# Fitting a helical minibinder to a winged helix-turn-helix domain

How can a small protein cover an oily surface while accommodating the charges around it? That was the problem posed by this site on a bacterial winged helix-turn-helix domain-containing protein, where leucine, methionine and aromatic side chains lay among polar and charged ones. All structures and binding outcomes here were predicted from computer models, not measured.

Target sequence: MHMKTGEMAGEIWQALSSKGPLTLSTLMNETEEDYTVLLMGLGWLLREDKIKVEKKGKAWSISLK

Starting binder, 88 residues: SYEEYKRELAEQRKEIEKVMSPSEIEFIINTIKRLIREGKPDEARAFLDREMEKFFNETPGVTPKETIAKFGTLVGIAFVELADEAAQ

Predicted complex (target, then binder):
């Protein structure tokens, strides 16, 4: 089955773990995945209470807890 | 499992219904599904950017975390519906 949520969540976790806080735009560039897949993966990580989100102007900043 | 994921999405949809009307939820889900089907990822991104910004600004007391979580759920529902429809 093409279940991208778990794979994307792992990629997001790795990017945040290695680089610290990143915006959604930068995460998209780092993971090279579509924005929809990125949001789905972030939803997974948020349900597992593993990330923080801040709104900085129009940017959404994502970091590990 | 996939069935457990679908159950979680249904639960989270009920939470979204507390702050977003059923018709607004369906509009967002169906727009995402259409744009994915049509192979328009840039338009899907632009749509989601606008809707998240609107929701955050117009929903009293909502946090950035809640905004991203809810839209992740809506996208998840769209993908599940597309997958289930393709299997039929």
């Amino acid at each position: 089955m093409h279940m991208k949520t778990g794979e994307m969540a792992g990629e997001i976790w790795q990017a945040l773990s290695s680089k610290g806080p990143l915006t959604l735009s930068t995460l998209m560039n780092e993971t090279e995945e579509d924005y929809t897949v990125l949001l789905m993966g972030l939803g997974w990580l948020l349900r597992e209470d593993k990330i923080k989100v801040e709104k900085k102007g129009k940017a959404w900043s994502i970091s590990l807890k | 499992s996939y069935e457990e994921y679908k159950r979680e999405l249904a639960e989270q949809r009920k939470e979204i219904e507390k702050v977003m009307s059923p018709s607004e939820i369906e509009f967002i889900i169906n727009t995402i599904k259409r744009l994915i089907r049509e192979g328009k990822p840039d338009e899907a991104r632009a749509f989601l950017d606008r809707e998240m910004e609107k929701f955050f600004n117009e929903t009293p007391g909502v946090t950035p975390k809640e905004t991203i979580a809810k839209f992740g759920t809506l996208v998840g529902i769209a993908f599940v519906e597309l997958a289930d429809e393709a299997a039929q």

The binder faced the target mainly through helices 3 and 4. Each candidate was built from the best design so far and compared with it.

## R45I

Binder Arg45, in helix 3, hydrogen-bonded to target Ser25 and lay against Met28 and Tyr35. Binding was evaluated for R45I, which was predicted to hurt it badly. The candidate could not be placed reliably on the target. A short, branched isoleucine may have lacked arginine's reach.

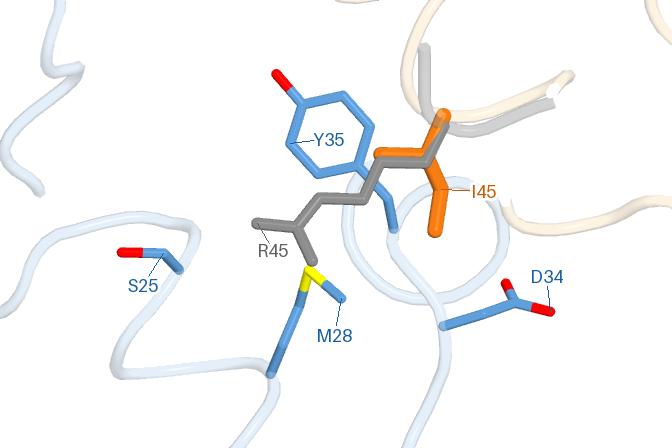
R45I with target Ser25, Met28, Asp34 and Tyr35, showing the old side chain in gray, the new one in orange and target residues in blue. Throughout, dashed lines are the polar contacts of just the one model drawn; the text goes by what most predictions agree on, which may be fewer bonds.

## Q12R/K65R

Binder Gln12, in helix 1, touched target Arg47. Binder Lys65, in helix 4, met target Leu46 and Val53 and formed a salt bridge with target Asp49. As far as predicted binding went, Q12R/K65R was beneficial, and both mutations were carried forward.

Arg12 hydrogen-bonded to the target backbone at Gly43, and Arg65 did so at Leu46, Glu48 and Ile51. Arginine's generous supply of hydrogen-bond donors may have outweighed repulsion from target Arg47 and Lys65, though neither mutation was tested alone.

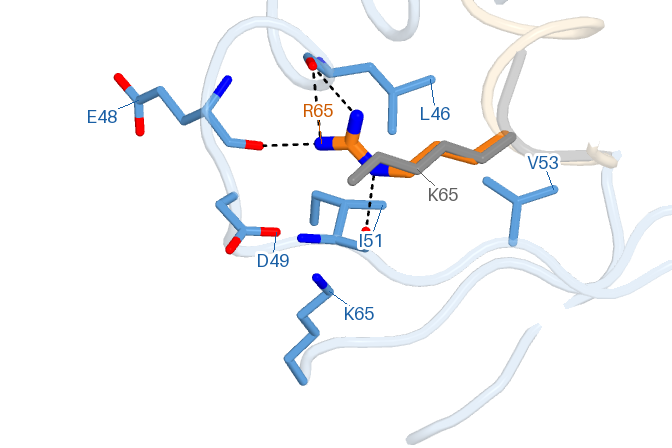
K65R with target Leu46, Glu48, Asp49, Ile51, Val53 and Lys65.

## F56A/V75I

Binder Phe56, in helix 3, rested on target Lys55 and Trp60, while Val75, in helix 4, met target Thr36 and Leu39. When F56A/V75I was made, predicted binding went down sharply. No trustworthy complex emerged. Losing the aromatic ring beside Trp60 was a plausible cause, but the larger isoleucine could also have contributed.

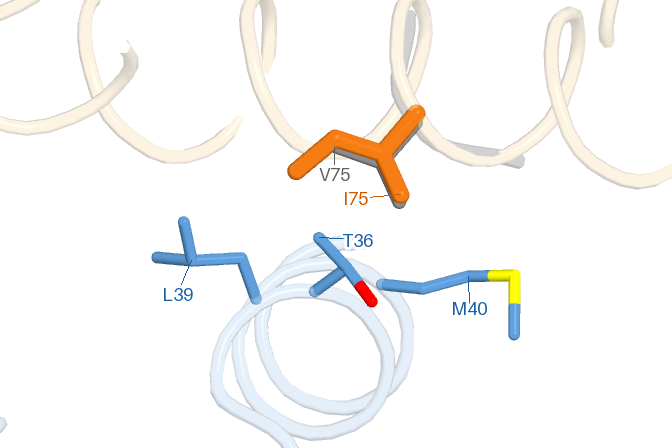
V75I with target Thr36, Leu39 and Met40.

## R45M/G76V

Binder Arg45 still lay against target Met28 and Tyr35, and Gly76, in helix 4, grazed target Met40. With R45M/G76V in place, the binder was expected to bind more loosely.

Met45 kept those neighbours and Val76 pressed against Met40, but binder Arg12 lost its backbone hydrogen bond and binder Tyr5 left target Trp44. Either the missing charge or valine's bulk could have been responsible.

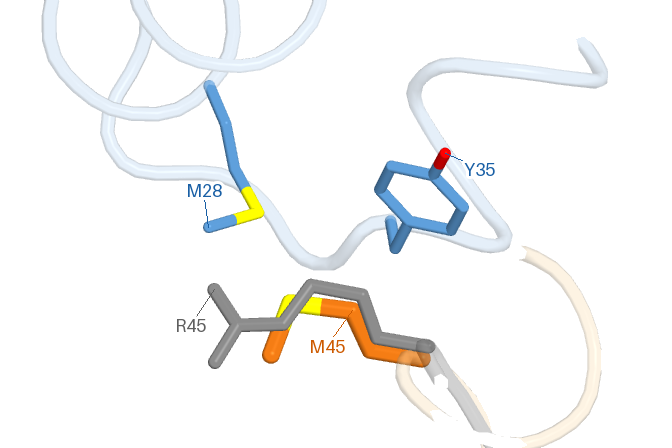
R45M with target Met28 and Tyr35.

## G72A/G76A

In binder helix 4, Gly72 only brushed target Leu39, Met40 and Gly43, and Gly76 scarcely reached Met40. What G72A/G76A did to modelled binding was improve it, and both alanines were kept.

Ala72 remained a marginal contact, whereas Ala76 and neighbouring Val75 settled against target Met40. The binder's hydrogen bonds to target Gly43 and Glu48 disappeared. Alanine favors helices more than glycine does, so the pair may have steadied helix 4 while filling a little space.

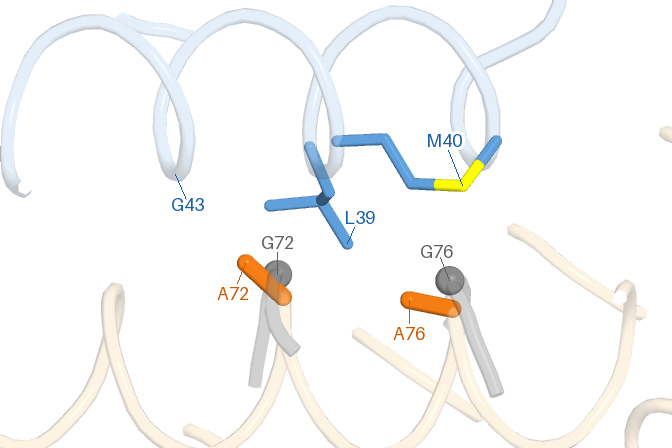
G72A/G76A with target Leu39, Met40 and Gly43.

## A72V/A76F

Binder Ala72 sat lightly over target Leu39, Met40 and Gly43, with Ala76 against Met40. A72V/A76F was predicted to be strongly detrimental to binding.

Val72 engaged target Leu39 and Gly43, and Phe76 reached target Thr5 and Met40. However, binder Leu48 and Met52 lost target Leu39, and binder Ile68 lost target Leu42. The added bulk may have propped the surfaces apart.

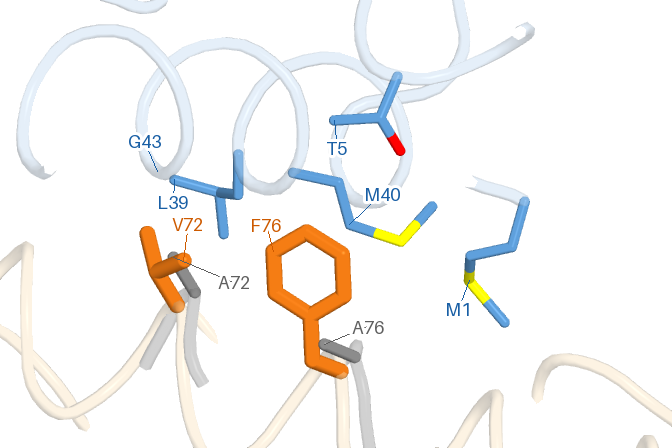
A72V/A76F with target Met1, Thr5, Leu39, Met40 and Gly43.

## E53K

Binder Glu53, in helix 3, formed a salt bridge with target Lys55. When evaluated, E53K hurt computed binding severely. Lys53 merely skimmed target Lys58, and binder Asp49 lost its hydrogen bond to target Tyr35. Reversing the charge probably turned attraction into repulsion.

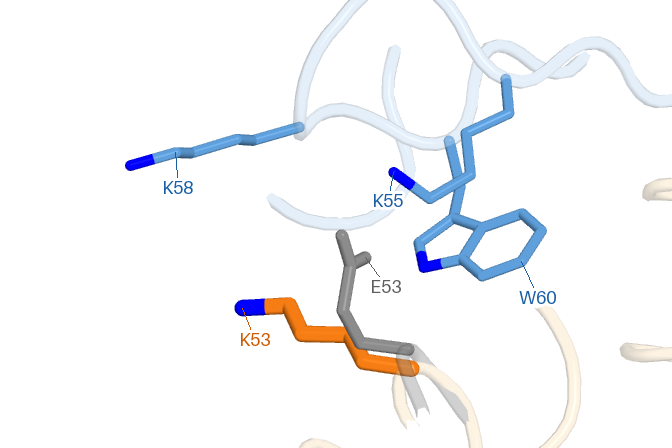
E53K with target Lys55, Lys58 and Trp60.

## E53Y

Here binder Glu53, the partner of target Lys55, became an uncharged aromatic residue. For predicted binding, E53Y was detrimental. Tyr53 made only glancing contact with target Lys55 and Trp60. The penalty was smaller than lysine's, consistent with losing an attraction without adding a repulsion.

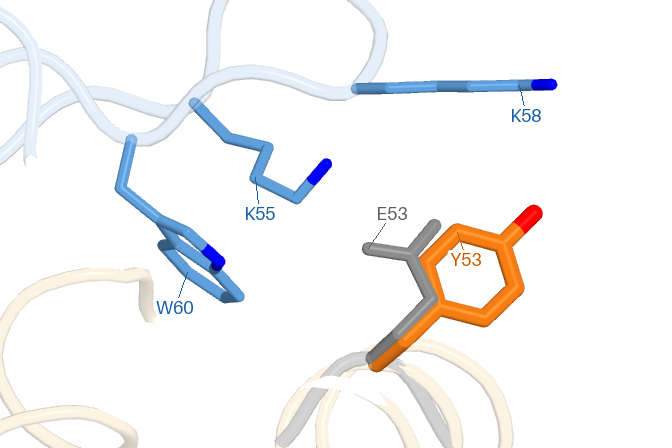
E53Y with target Lys55, Lys58 and Trp60.

## L48G/R65Q

Binder Leu48, in helix 3, touched target Tyr35 and Leu39. Binder Arg65 paired with target Asp49 and hydrogen-bonded to the target backbone at Leu46 and Ile51. On making L48G/R65Q, expected binding fell steeply.

Gly48 hardly reached Tyr35, and Gln65 bonded to the backbone of target Val53 instead. Binder Asp49 and Met52 also lost target Tyr35 and Leu39, respectively. Looser helix 3 packing, the missing salt bridge, or both may have mattered.

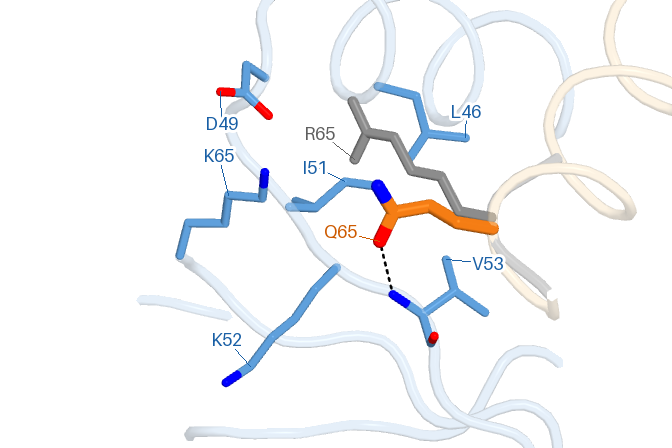
R65Q with target Leu46, Asp49, Ile51, Lys52, Val53 and Lys65.

## R45V/V75M

Binder Arg45 contacted target Met28 and Tyr35, and binder Val75 contacted target Thr36 and Met40. Once it carried R45V/V75M, the binder was predicted to bind far more loosely. Its position on the target was uncertain. Valine at 45 resembled the earlier isoleucine in being short and branched, although binder Met75 could have shared the blame.

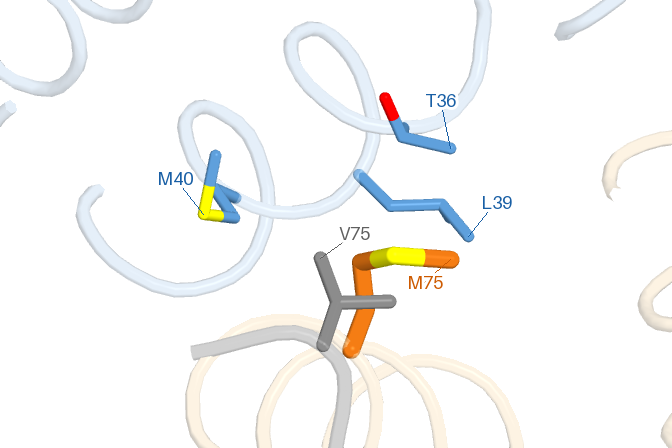
V75M with target Thr36, Leu39 and Met40.

## E53R

Arginine replaced binder Glu53, opposite its salt-bridge partner, target Lys55. What E53R did to predicted binding was reduce it greatly. Arg53 found no lasting partner, the binder shifted, and its Asp49 lost target Tyr35. As with lysine, charge repulsion was the likely cause.

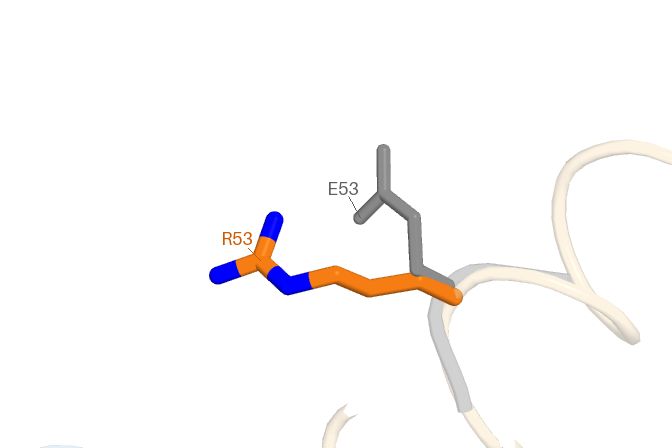
E53R, with the old binder laid onto the new pose and no target residue close enough to draw.

## L48N/A76G

Binder Leu48 rested on target Tyr35 and Leu39, and binder Ala76 on target Met40. L48N/A76G was expected to be highly detrimental to binding. Modelling gave no dependable arrangement of the chains. Both mutations removed nonpolar surface and introduced poorer helix formers, so either could have contributed.

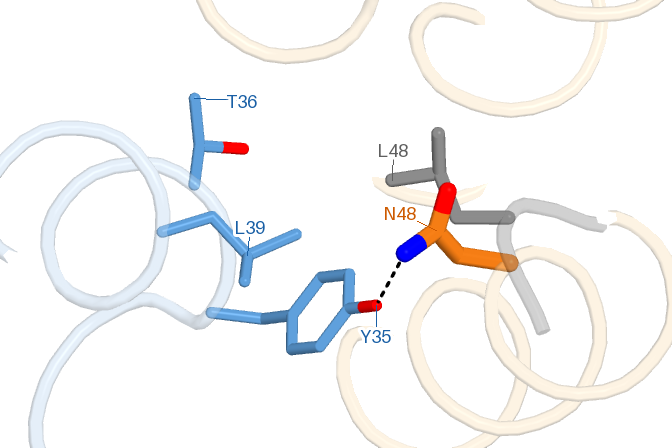
L48N with target Tyr35, Thr36 and Leu39.

## A72F

Binder Ala72 lay just within reach of target Leu39, Met40 and Gly43. Binding was computed for A72F, which hurt it greatly. No credible docking resulted. A target glycine lets an opposing helix approach closely, and there was probably no room here for a phenyl ring.

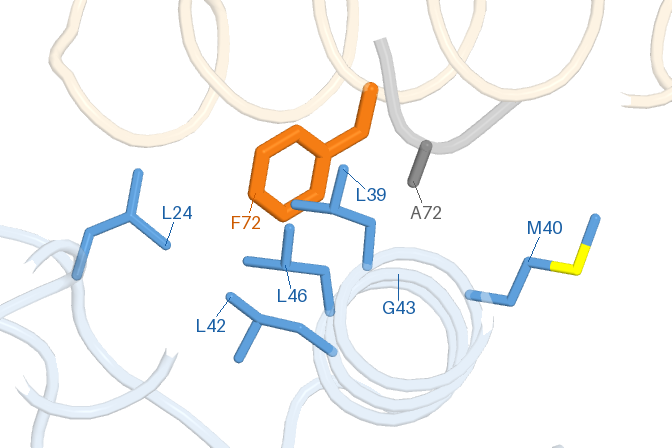
A72F with target Leu24, Leu39, Met40, Leu42, Gly43 and Leu46.

## R12A/R65K

Binder Arg12 leaned on target Arg47, while binder Arg65 engaged target Leu46, Asp49 and Ile51. As far as modelled binding went, R12A/R65K was roughly neutral, and the arginines stayed.

Ala12 made no persistent contact. Binder Lys65 kept the salt bridge but lacked the backbone hydrogen bonds. The arginines thus seemed replaceable in this setting, although relief of repulsion at position 12 could have masked a loss at 65.

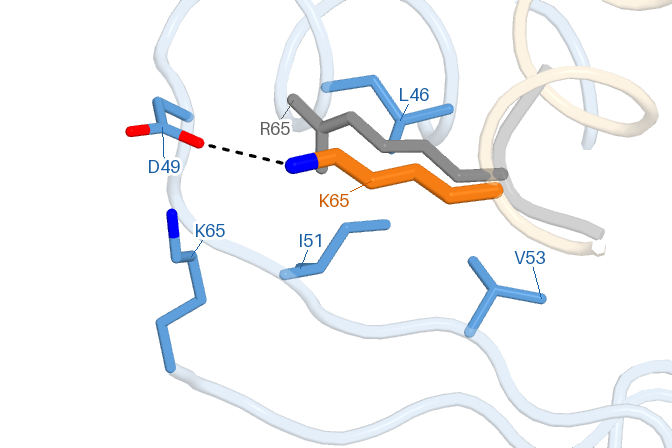
R65K with target Leu46, Asp49, Ile51, Val53 and Lys65.

## P64N/I68Y

In binder helix 4, Pro64 lay on the target's strand residues Val53, Glu54, Lys55 and Trp60, and Ile68 nestled among target Leu42, Leu46, Val53 and Trp60. When P64N/I68Y was introduced, predicted binding dropped sharply. The complex was too uncertain to interpret. Tyrosine may have overfilled the hydrophobic patch, or asparagine may have poorly replaced proline's compact ring.

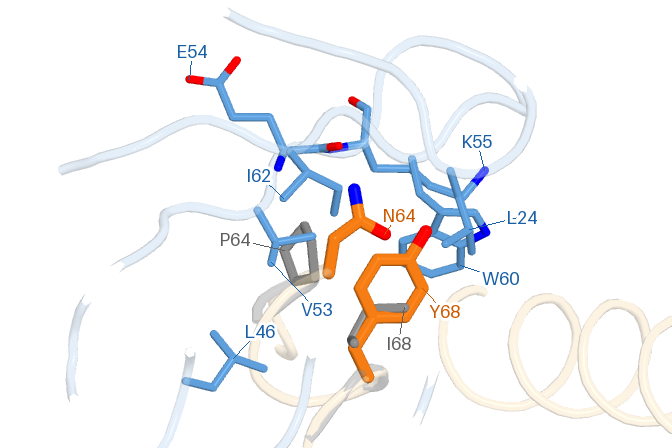
P64N/I68Y laid onto the earlier design's pose, with target residues including Leu46, Val53, Glu54, Lys55 and Trp60.

## L48P/V75T

Binder Leu48 met target Tyr35 and Leu39, and binder Val75 met target Thr36 and Met40. With L48P/V75T, the binder was expected to hold the target much more loosely. No reliable placement was found. Proline, lacking a backbone amide hydrogen, may have disrupted helix 3, while threonine made a packing position more polar.

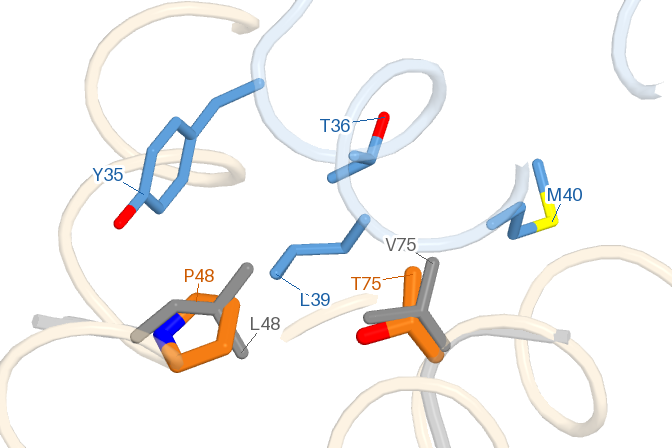
L48P/V75T laid onto the earlier design's pose, with target Tyr35, Thr36, Leu39 and Met40.

## M52W

Binder Met52, in helix 3, fitted against target Tyr35 and Leu39. The effect of M52W on computed binding was a large reduction. The bound geometry remained unresolved. A broad, rigid indole probably could not fit where flexible methionine had.

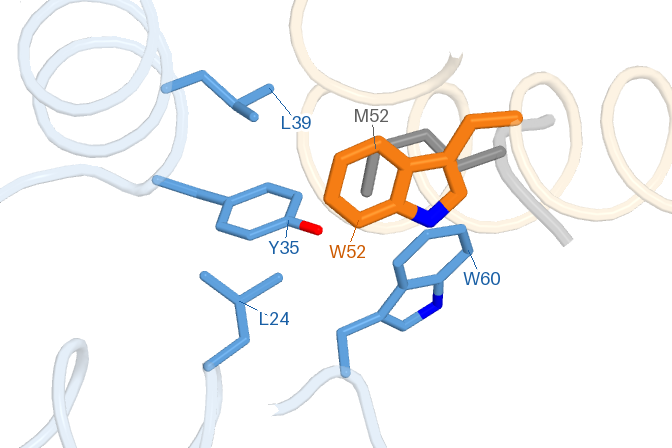
M52W with target Leu24, Tyr35, Leu39 and Trp60.

## F79K

Binder Phe79, in helix 4, touched target Met1, Thr36 and Met40. F79K was predicted to be beneficial for binding and was carried forward.

Lys79 stayed against Met1 and Met40 and hydrogen-bonded to Thr36. Lysine has a hydrocarbon stem and a charged tip, which probably suited this mixed surface better than a wholly nonpolar ring.

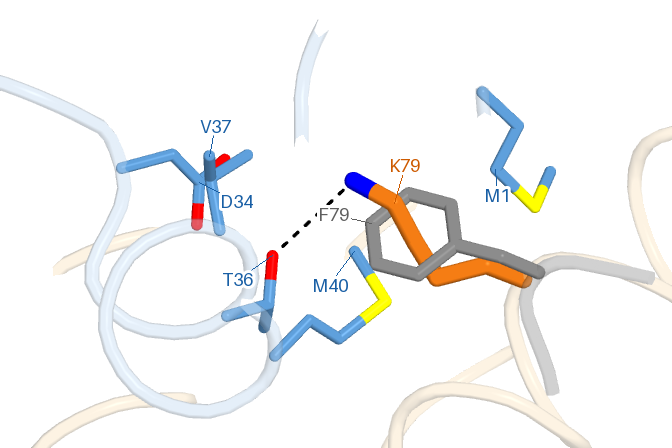
F79K with target Met1, Asp34, Thr36, Val37 and Met40.

## L48G/R65N

Binder Leu48 now rested only on target Tyr35, while binder Arg65 still engaged target Leu46, Asp49 and Ile51. On evaluation, L48G/R65N neither clearly helped nor hurt predicted binding, and it was not adopted.

Gly48 grazed Tyr35, while Asn65 touched Leu46 and bonded to the backbone of target Val53. Binder Asp49 and Met52 lost Tyr35, but binder Val75 reached it, and binder Arg45 gained a hydrogen bond to target Asn29. These gains may have compensated, though the contacts did not clearly explain why L48G/R65Q, made before F79K, had fared so much worse.

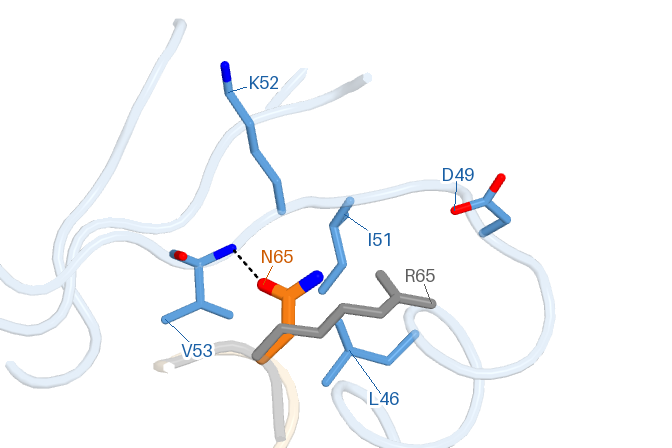
R65N with target Leu46, Asp49, Ile51, Lys52 and Val53.

## Q12R/K65R/G72A/G76A/F79K

The best design overall was the F79K candidate, which carried these five mutations. Its interface was modelled with confidence, and its predicted binding was far better than that of the starting design.

Final sequence: SYEEYKRELAERRKEIEKVMSPSEIEFIINTIKRLIREGKPDEARAFLDREMEKFFNETPGVTPRETIAKFATLVAIAKVELADEAAQ

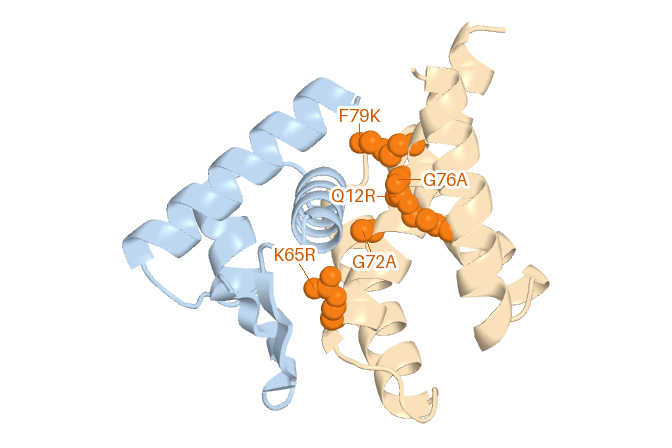
The whole final complex, with the target in pale blue, the binder in pale orange and side chains that differ from the start as orange spheres.

## What this target wanted from a binder

The predictions favored a closely fitted nonpolar core, with binder Met52 on target Tyr35 and Leu39, and binder Phe56, Pro64 and Ile68 around target Trp60. The latter three were changed only in double mutants, so their individual importance remained uncertain. Alanines were favored together at binder positions 72 and 76, facing target Gly43 and Met40, with binder Val75 packing alongside.

Around that core, the predictions favored a long side chain such as arginine at binder position 45, a negative charge at 53 opposite target Lys55, and a lysine at 79 able to both pack and hydrogen-bond. Arginines at binder positions 12 and 65 helped as a pair but later appeared replaceable, and the need for binder Leu48 seemed to depend on context.

The clearest things to avoid were positive charge at binder position 53, large aromatic rings at 52 or 72, and short, branched side chains at 45. Proline within helix 3 was also suspect. Added bulk could create local contacts while costing others, so the predictions rewarded the fit of the whole interface.